# A minibinder against a Nocardioides 2'-5' RNA ligase

The target was a 2'-5' RNA ligase from Nocardioides, or possibly one domain of it. Its binding site consisted mainly of strands and loops, where arginines lay among aromatic and other nonpolar side chains.

Target sequence: MMVSTALLPPEAVLEQLRVLAARLSAIGIAPVAPEEMYVLLARFGNLTPDQVPGLAGALATGLAGTPVATLGFEPPRLLDGGDVAVPLNGDVDQVRALARAVPKIAERERLYVDRRVFRPEIVIARVDPSAGRPLLAERVTLAGTRWASDLWLAEGVSLVRTRWVRGADVSEEARYIPIEPDPAGHEART

Starting minibinder: MTKEERIEKFIIEQLEDFKEFSEWLLAHHKRGEYNDEEYIEWYLLNLIQMIRNILEFTIKVLKEPD

Here is the predicted structure of the unmutated complex.
Amino acid sequence: MMVSTALLPPEAVLEQLRVLAARLSAIGIAPVAPEEMYVLLARFGNLTPDQVPGLAGALATGLAGTPVATLGFEPPRLLDGGDVAVPLNGDVDQVRALARAVPKIAERERLYVDRRVFRPEIVIARVDPSAGRPLLAERVTLAGTRWASDLWLAEGVSLVRTRWVRGADVSEEARYIPIEPDPAGHEART
Amino acid sequence: MTKEERIEKFIIEQLEDFKEFSEWLLAHHKRGEYNDEEYIEWYLLNLIQMIRNILEFTIKVLKEPD
Repeated sequence: MMVSTALLPPEAVLEQLRVLAARLSAIGIAPVAPEEMYVLLARFGNLTPDQVPGLAGALATGLAGTPVATLGFEPPRLLDGGDVAVPLNGDVDQVRALARAVPKIAERERLYVDRRVFRPEIVIARVDPSAGRPLLAERVTLAGTRWASDLWLAEGVSLVRTRWVRGADVSEEARYIPIEPDPAGHEART
Repeated sequence: MTKEERIEKFIIEQLEDFKEFSEWLLAHHKRGEYNDEEYIEWYLLNLIQMIRNILEFTIKVLKEPD
């Protein structure tokens, strides 16, 4: 099964992204499905069912005590490759630290990982790279006028399963892994 | 299930998953998410991982006591 780690925005923030997606749709830019609107941290490719619980346990242990990041989103921009992205702001350096830590934990579990997928952004739409890019870039910027997201907390990471169905990504959260606070002086109990 | 049936089922699942992955990877390469070097590298790493999974599972099952 194709598996990745991601930060999933809370429903209230996803709703704000859907407002932006509707503005892009109104100007002829097809948004991605809401299930694809997450911050990708790392990609593992195919895992066996037996590897998923081991990875989840290793992430829970290895990420314990990581500070909770307070995040928000900047207005959308059209990237050179045709992606319409919404950049992260706030505690972005803490998210970069997660994107470095997750691959290291996975490699200790003897998993291959694509750590180059991380960008501090969410892709919310895609356009054909051959489309009239200068006019589209201006229209994307205008669609983001006076748009803002609420602040949100990254309190855990998700394992996301992606299927390839008729030429489209179909993703679902397979597991949520809360980042537990590092217990002050707590020892293992029974 | 017999040892042979478990091994066959696992191999088929691994081959089907890799086929799906390779189609996904080619499409994402064509979209520009992976350049040529990244496409080849990620293809090979996932192929190697599939081969390892098949070998390790097959050896493990064949070594189980009957």

All structures and binding outcomes described here were computed, and none was measured in an experiment. Each mutant was built from, and compared with, the working design, meaning the best design up to that point.

## Helix 2 and the amino terminus

The Arg52Met mutant showed far poorer predicted binding. Binder Arg52, on helix 2, had only grazed target Tyr112, and methionine made no lasting contact. On helix 1, binder Asp17 lost its hydrogen bond to target Asn46, and binder Glu20 came away from target Met2. The slight original contact hardly explained so large a drop, although the distant losses suggested a shift in how the binder sat.

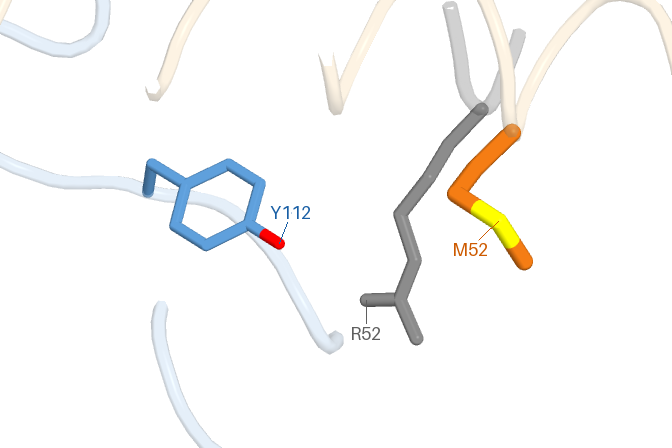
Arg52Met beside target Tyr112, with the old side chain in gray, the new one in orange and the target in blue. In every panel, a dashed line is a polar contact in that particular model; only those that persist from model to model count as bonds in the text.

With the Leu44Met swap, predicted affinity held about steady. Neither side chain at this helix 2 position engaged the target. A salt bridge appeared between binder Glu38 and target Arg116 without evident benefit, and the swap was not kept.

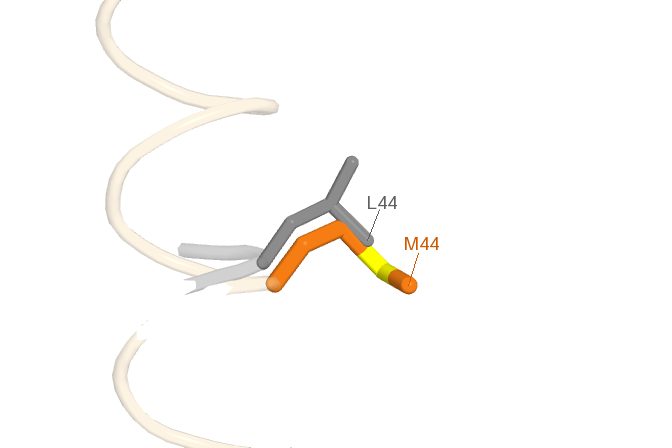
Leu44Met, with no target residue near enough to draw.

Thr2Ser made the binder bind better in the prediction, and this mutant became the working design. Neither residue made steady contact from the amino-terminal loop. Binder Glu33 gained a salt bridge to target Arg126, but no local contact explained the improvement.

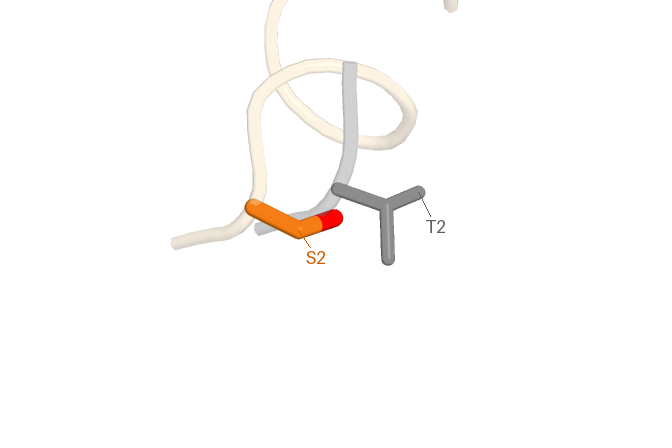
Thr2Ser, with no target residue in drawing range.

## The two helices and their connecting loop

The effect of Glu33Val/Asn46Lys/Arg52Thr was to weaken predicted binding greatly. Valine in the loop gave up the bridge to target Arg126, and threonine on helix 2 lost the hydrogen bond that binder Arg52 now made to the backbone of target Arg110. The new lysine, also on helix 2, still bonded to the backbone of target Asn46 and added that of Phe44, while binder Asp17 and His28 each lost a hydrogen bond. No single swap could be blamed.

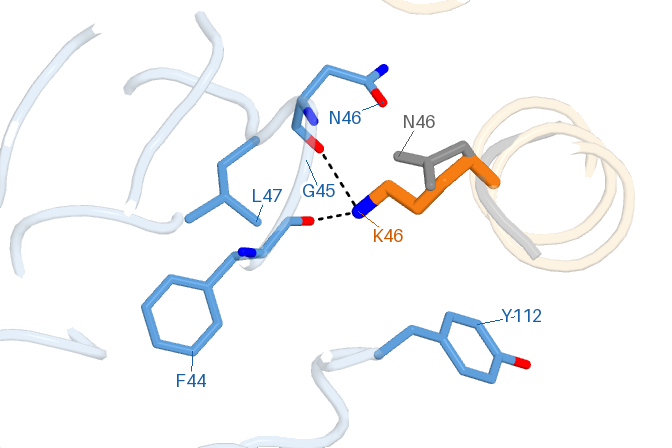
Binder Asn46Lys among target Phe44, Gly45, Asn46, Leu47 and Tyr112.

The Glu23Asp mutant showed essentially unchanged computed binding and was set aside. Both acids only brushed target Trp164 from helix 1, so their length probably mattered little.

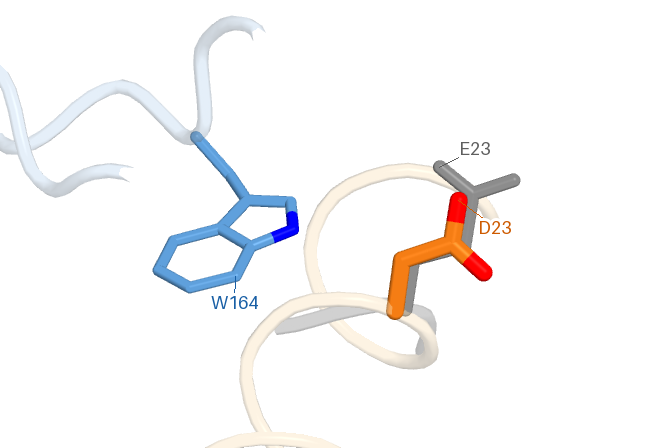
Glu23Asp near target Trp164.

When the binder was modified by Asn53Thr, its predicted affinity fell sharply. The asparagine on helix 2 had rested against target Thr48 and hydrogen-bonded to target Gln51. Threonine, shorter and branched, scarcely reached Thr48 and lost the bond, suggesting that the amide's reach mattered. Binder His28 and Glu33 also lost their links to target Asp169 and Arg126, respectively.

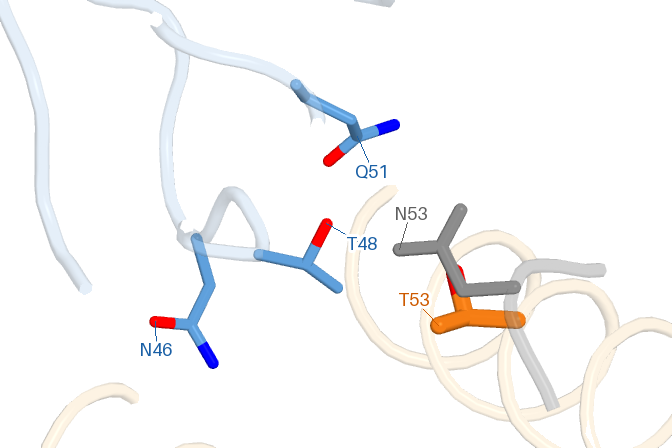
Asn53Thr with target Asn46, Thr48 and Gln51.

Asp17Val/Phe18Arg, on helix 1, made the modelled binding far worse. Binder Asp17 had hydrogen-bonded to the backbone of target Met1 and, through its own backbone, to target Asn46; valine merely leaned on the latter. Arginine lost the phenylalanine's faint contact with target Asn46, and the salt bridge from binder Glu20 to target Arg163 disappeared. Lost polar anchoring was a plausible cause, though the swaps were not separated.

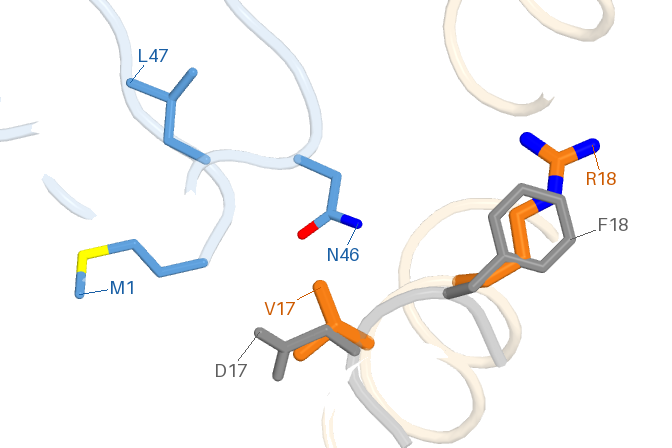
Asp17Val/Phe18Arg with target Met1, Asn46 and Leu47.

## The aromatic centre

What Trp42Phe/Tyr43Phe did to predicted binding was strengthen it, and both helix 2 swaps entered the working design. Binder Phe42 retained the tryptophan's packing against target Arg43, Phe44, Gly45, Val113 and Asp114, giving up Tyr112. Binder position 43 had no stable contact before or after. In the loop, binder Glu33 traded target Arg126 for Arg43 and Arg116, and binder Tyr34 settled against target Asp114, while binder Glu41 lost its bridge to Arg116. The smaller ring may have let the loop seat better, but neither swap was tested alone.

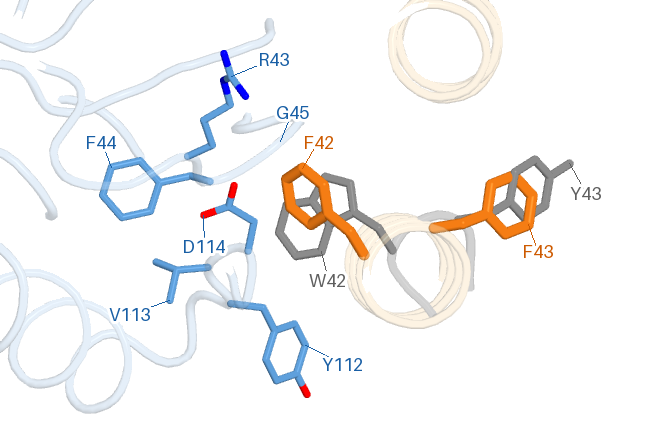
Trp42Phe/Tyr43Phe with target Arg43, Phe44, Gly45, Tyr112, Val113 and Asp114.

The Phe21Trp/Arg52Met mutant showed much poorer computed binding. Tryptophan on helix 1 stayed against target Met2 but touched target Asn46 in place of Gly45. Methionine lost the arginine's packing with target Arg110 and its hydrogen bond to target Tyr112. Since Arg52Met alone had been damaging earlier, the tryptophan's share remained unclear.

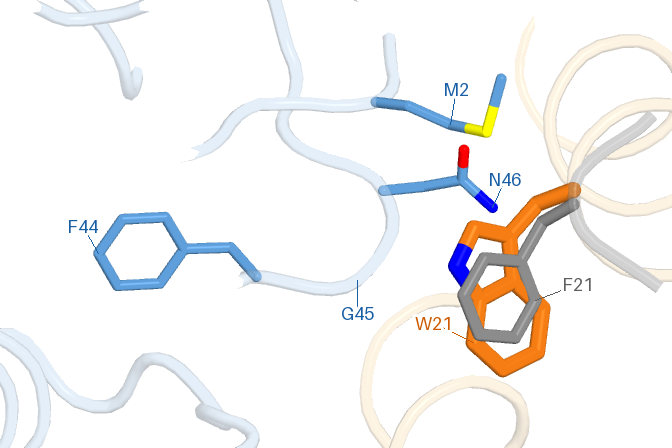
Phe21Trp with target Met2, Phe44, Gly45 and Asn46.

## The acidic residues and neighbouring packing sites

With Glu20Arg/Glu33Leu/Glu41Ile, expected affinity fell steeply. Binder Glu20 had paired with target Arg163, Glu33 had paired with target Arg43 and Arg116, and Glu41 had lain against target Arg115. The mutant could not be placed reliably on the target, so its contacts were unknown. Removing acids and adding a positive charge probably suited this arginine-rich surface poorly.

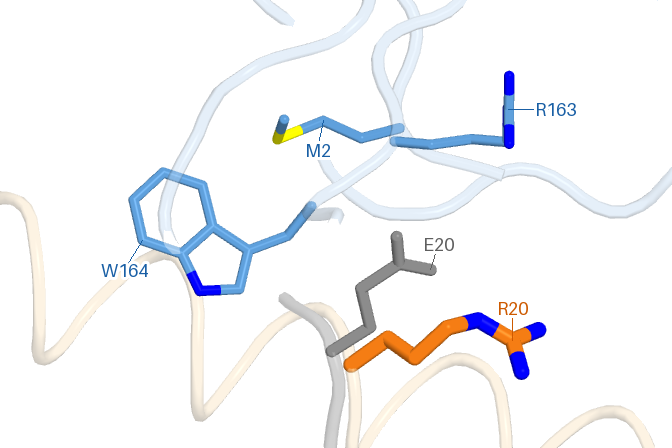
Glu20Arg with target Met2, Arg163 and Trp164.

Glu23Asp, now on the updated working design, again made no appreciable difference to predicted binding and was not kept. Either side chain remained at the fringe of target Trp164.

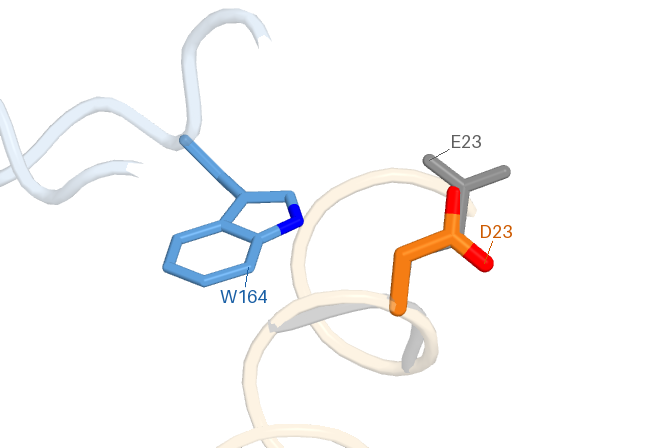
Glu23Asp beside target Trp164.

The effect of Glu20Gln was to weaken modelled binding. Glutamine preserved the packing against target Met2 and Trp164 and the hydrogen bond to the Trp164 backbone, but could not form the salt bridge to target Arg163. This pointed to a role for the charge itself, although contacts also shifted elsewhere, including the loss of binder Glu33's salt bridges.

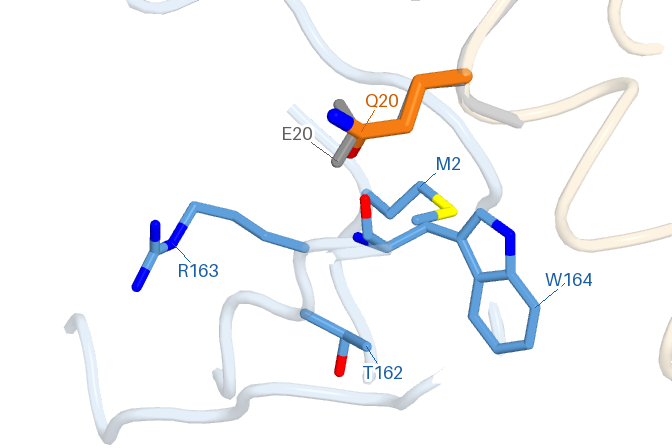
Glu20Gln with target Met2, Thr162, Arg163 and Trp164.

The Glu33Asp mutant showed about the same predicted binding and was not carried forward. The shorter loop acid lost its bridges to target Arg43 and Arg116 and sat near the like-charged target Asp83. Binder Tyr34 also lost its hydrogen bond to target Arg43. These loop contacts therefore appeared dispensable.

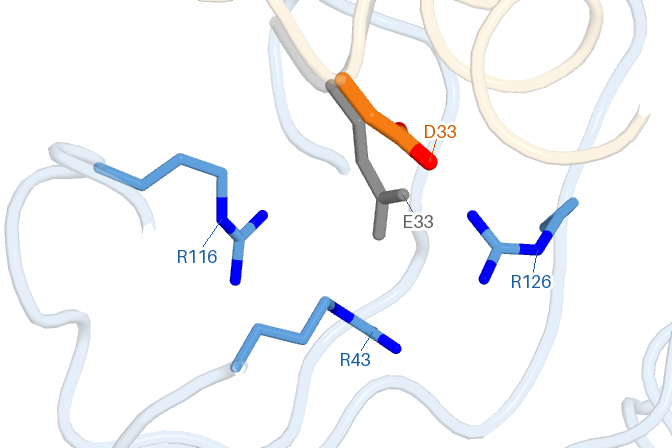
Glu33Asp with target Arg43, Arg116 and Arg126.

When the binder was modified by Gln14His/Leu45Trp, its computed affinity dropped greatly. Histidine on helix 1 sat more fully against target Thr48 than glutamine had, but binder Phe10 lost its contact there. Tryptophan on helix 2 lay against target Tyr112, as leucine had, while target Arg116 exchanged binder Glu33 for Glu38 and Glu41. The added bulk may have shifted the binder, but the contacts gave no clear explanation.

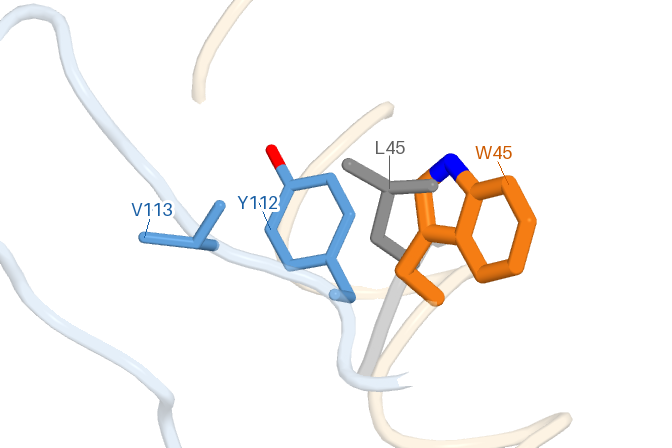
Leu45Trp with target Tyr112 and Val113.

Glu20Arg alone made the binder bind far worse in the prediction. The glutamate had engaged target Met2, Arg163 and Trp164, whereas the mutant had no dependable bound arrangement. Together with the milder loss from glutamine, this suggested that target Arg163 attracted an acid here and repelled a positive charge.

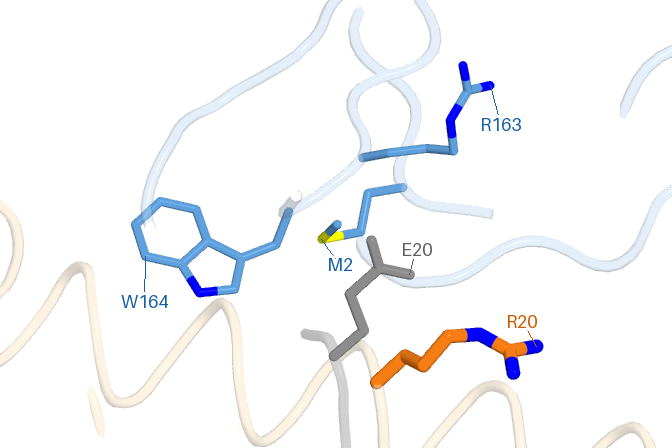
Glu20Arg beside target Met2, Arg163 and Trp164.

Gln14Met/Lys19Glu/Glu41Asp strengthened predicted binding, and all three swaps joined the working design. Methionine lay against target Thr48, which glutamine had only skimmed. Binder position 19, on helix 1, had no steady contact either way, and Asp41 on helix 2 largely withdrew from target Arg115. Binder Phe42 lost contact with target Val113. Better packing at Thr48 or a more negative binder could have helped, but neither was isolated.

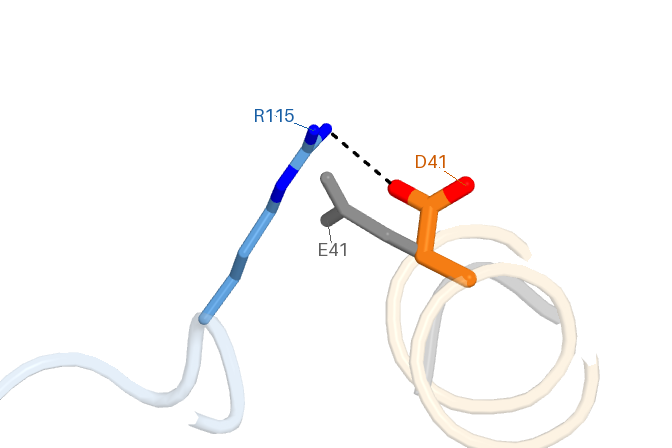
Glu41Asp near target Arg115.

The Glu20Asp/Tyr34Asp/Phe42Leu mutant showed far poorer predicted binding. Binder Asp20 kept the charge but apparently lacked the reach, retaining only a slight touch on target Trp164. Binder Asp34 lost the tyrosine's contacts with target Arg43, Asp114 and Arg116, and binder Leu42 held only Asp114, leaving target Arg43, Phe44 and Gly45. Contacts thinned at every swapped position, so the loss could not be assigned to one.

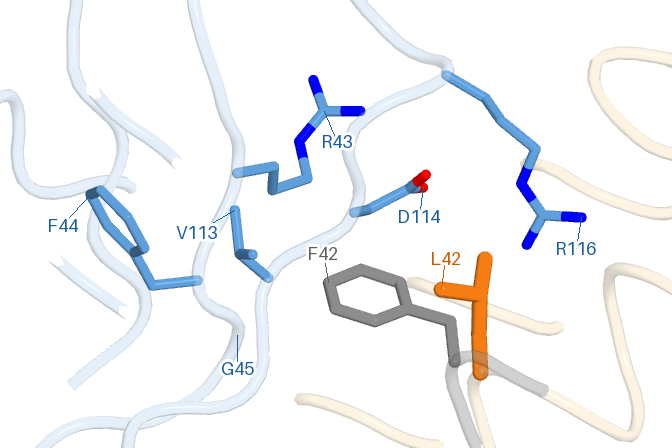
Phe42Leu with target Arg43, Phe44, Gly45, Val113, Asp114 and Arg116.

## The whole interface

The best design carried Thr2Ser/Gln14Met/Lys19Glu/Glu41Asp/Trp42Phe/Tyr43Phe. It was predicted to bind far better than the starting design, with a confidently modelled interface.

Final sequence: MSKEERIEKFIIEMLEDFEEFSEWLLAHHKRGEYNDEEYIDFFLLNLIQMIRNILEFTIKVLKEPD

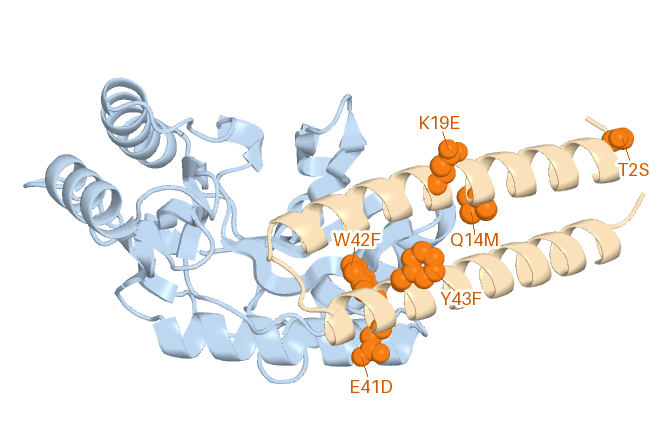
The final complex, with the target in pale blue, the binder in pale orange and the side chains that differ from the start as orange spheres.

On binder helix 1, the predictions most clearly favored glutamate at position 20, with the charge and length to meet target Arg163. Around it, binder Asp17 bonded to target Met1 and Asn46, binder Phe21 and Trp24 covered target Met2, and binder Phe10 and Met14 supplied nonpolar packing at target Thr48. Phe10 and Trp24 were never varied.

On helix 2, the predictions favored Arg52, despite its closeness to target Arg110, and the amide of Asn53 near target Gln51. Support for binder Phe42 over target Arg43 to Gly45, binder Leu45 against target Tyr112, and Tyr34 in the binder loop came only from combined swaps.

Aspartate was tolerated at binder positions 23 and 33, and methionine at 44. The predictions disfavored neutralizing or reversing the charge at 20, methionine at 52 and threonine at 53. Less certainly, they argued against a nonpolar residue at 17, extra bulk at 45, and removing the aromatic rings at 34 and 42.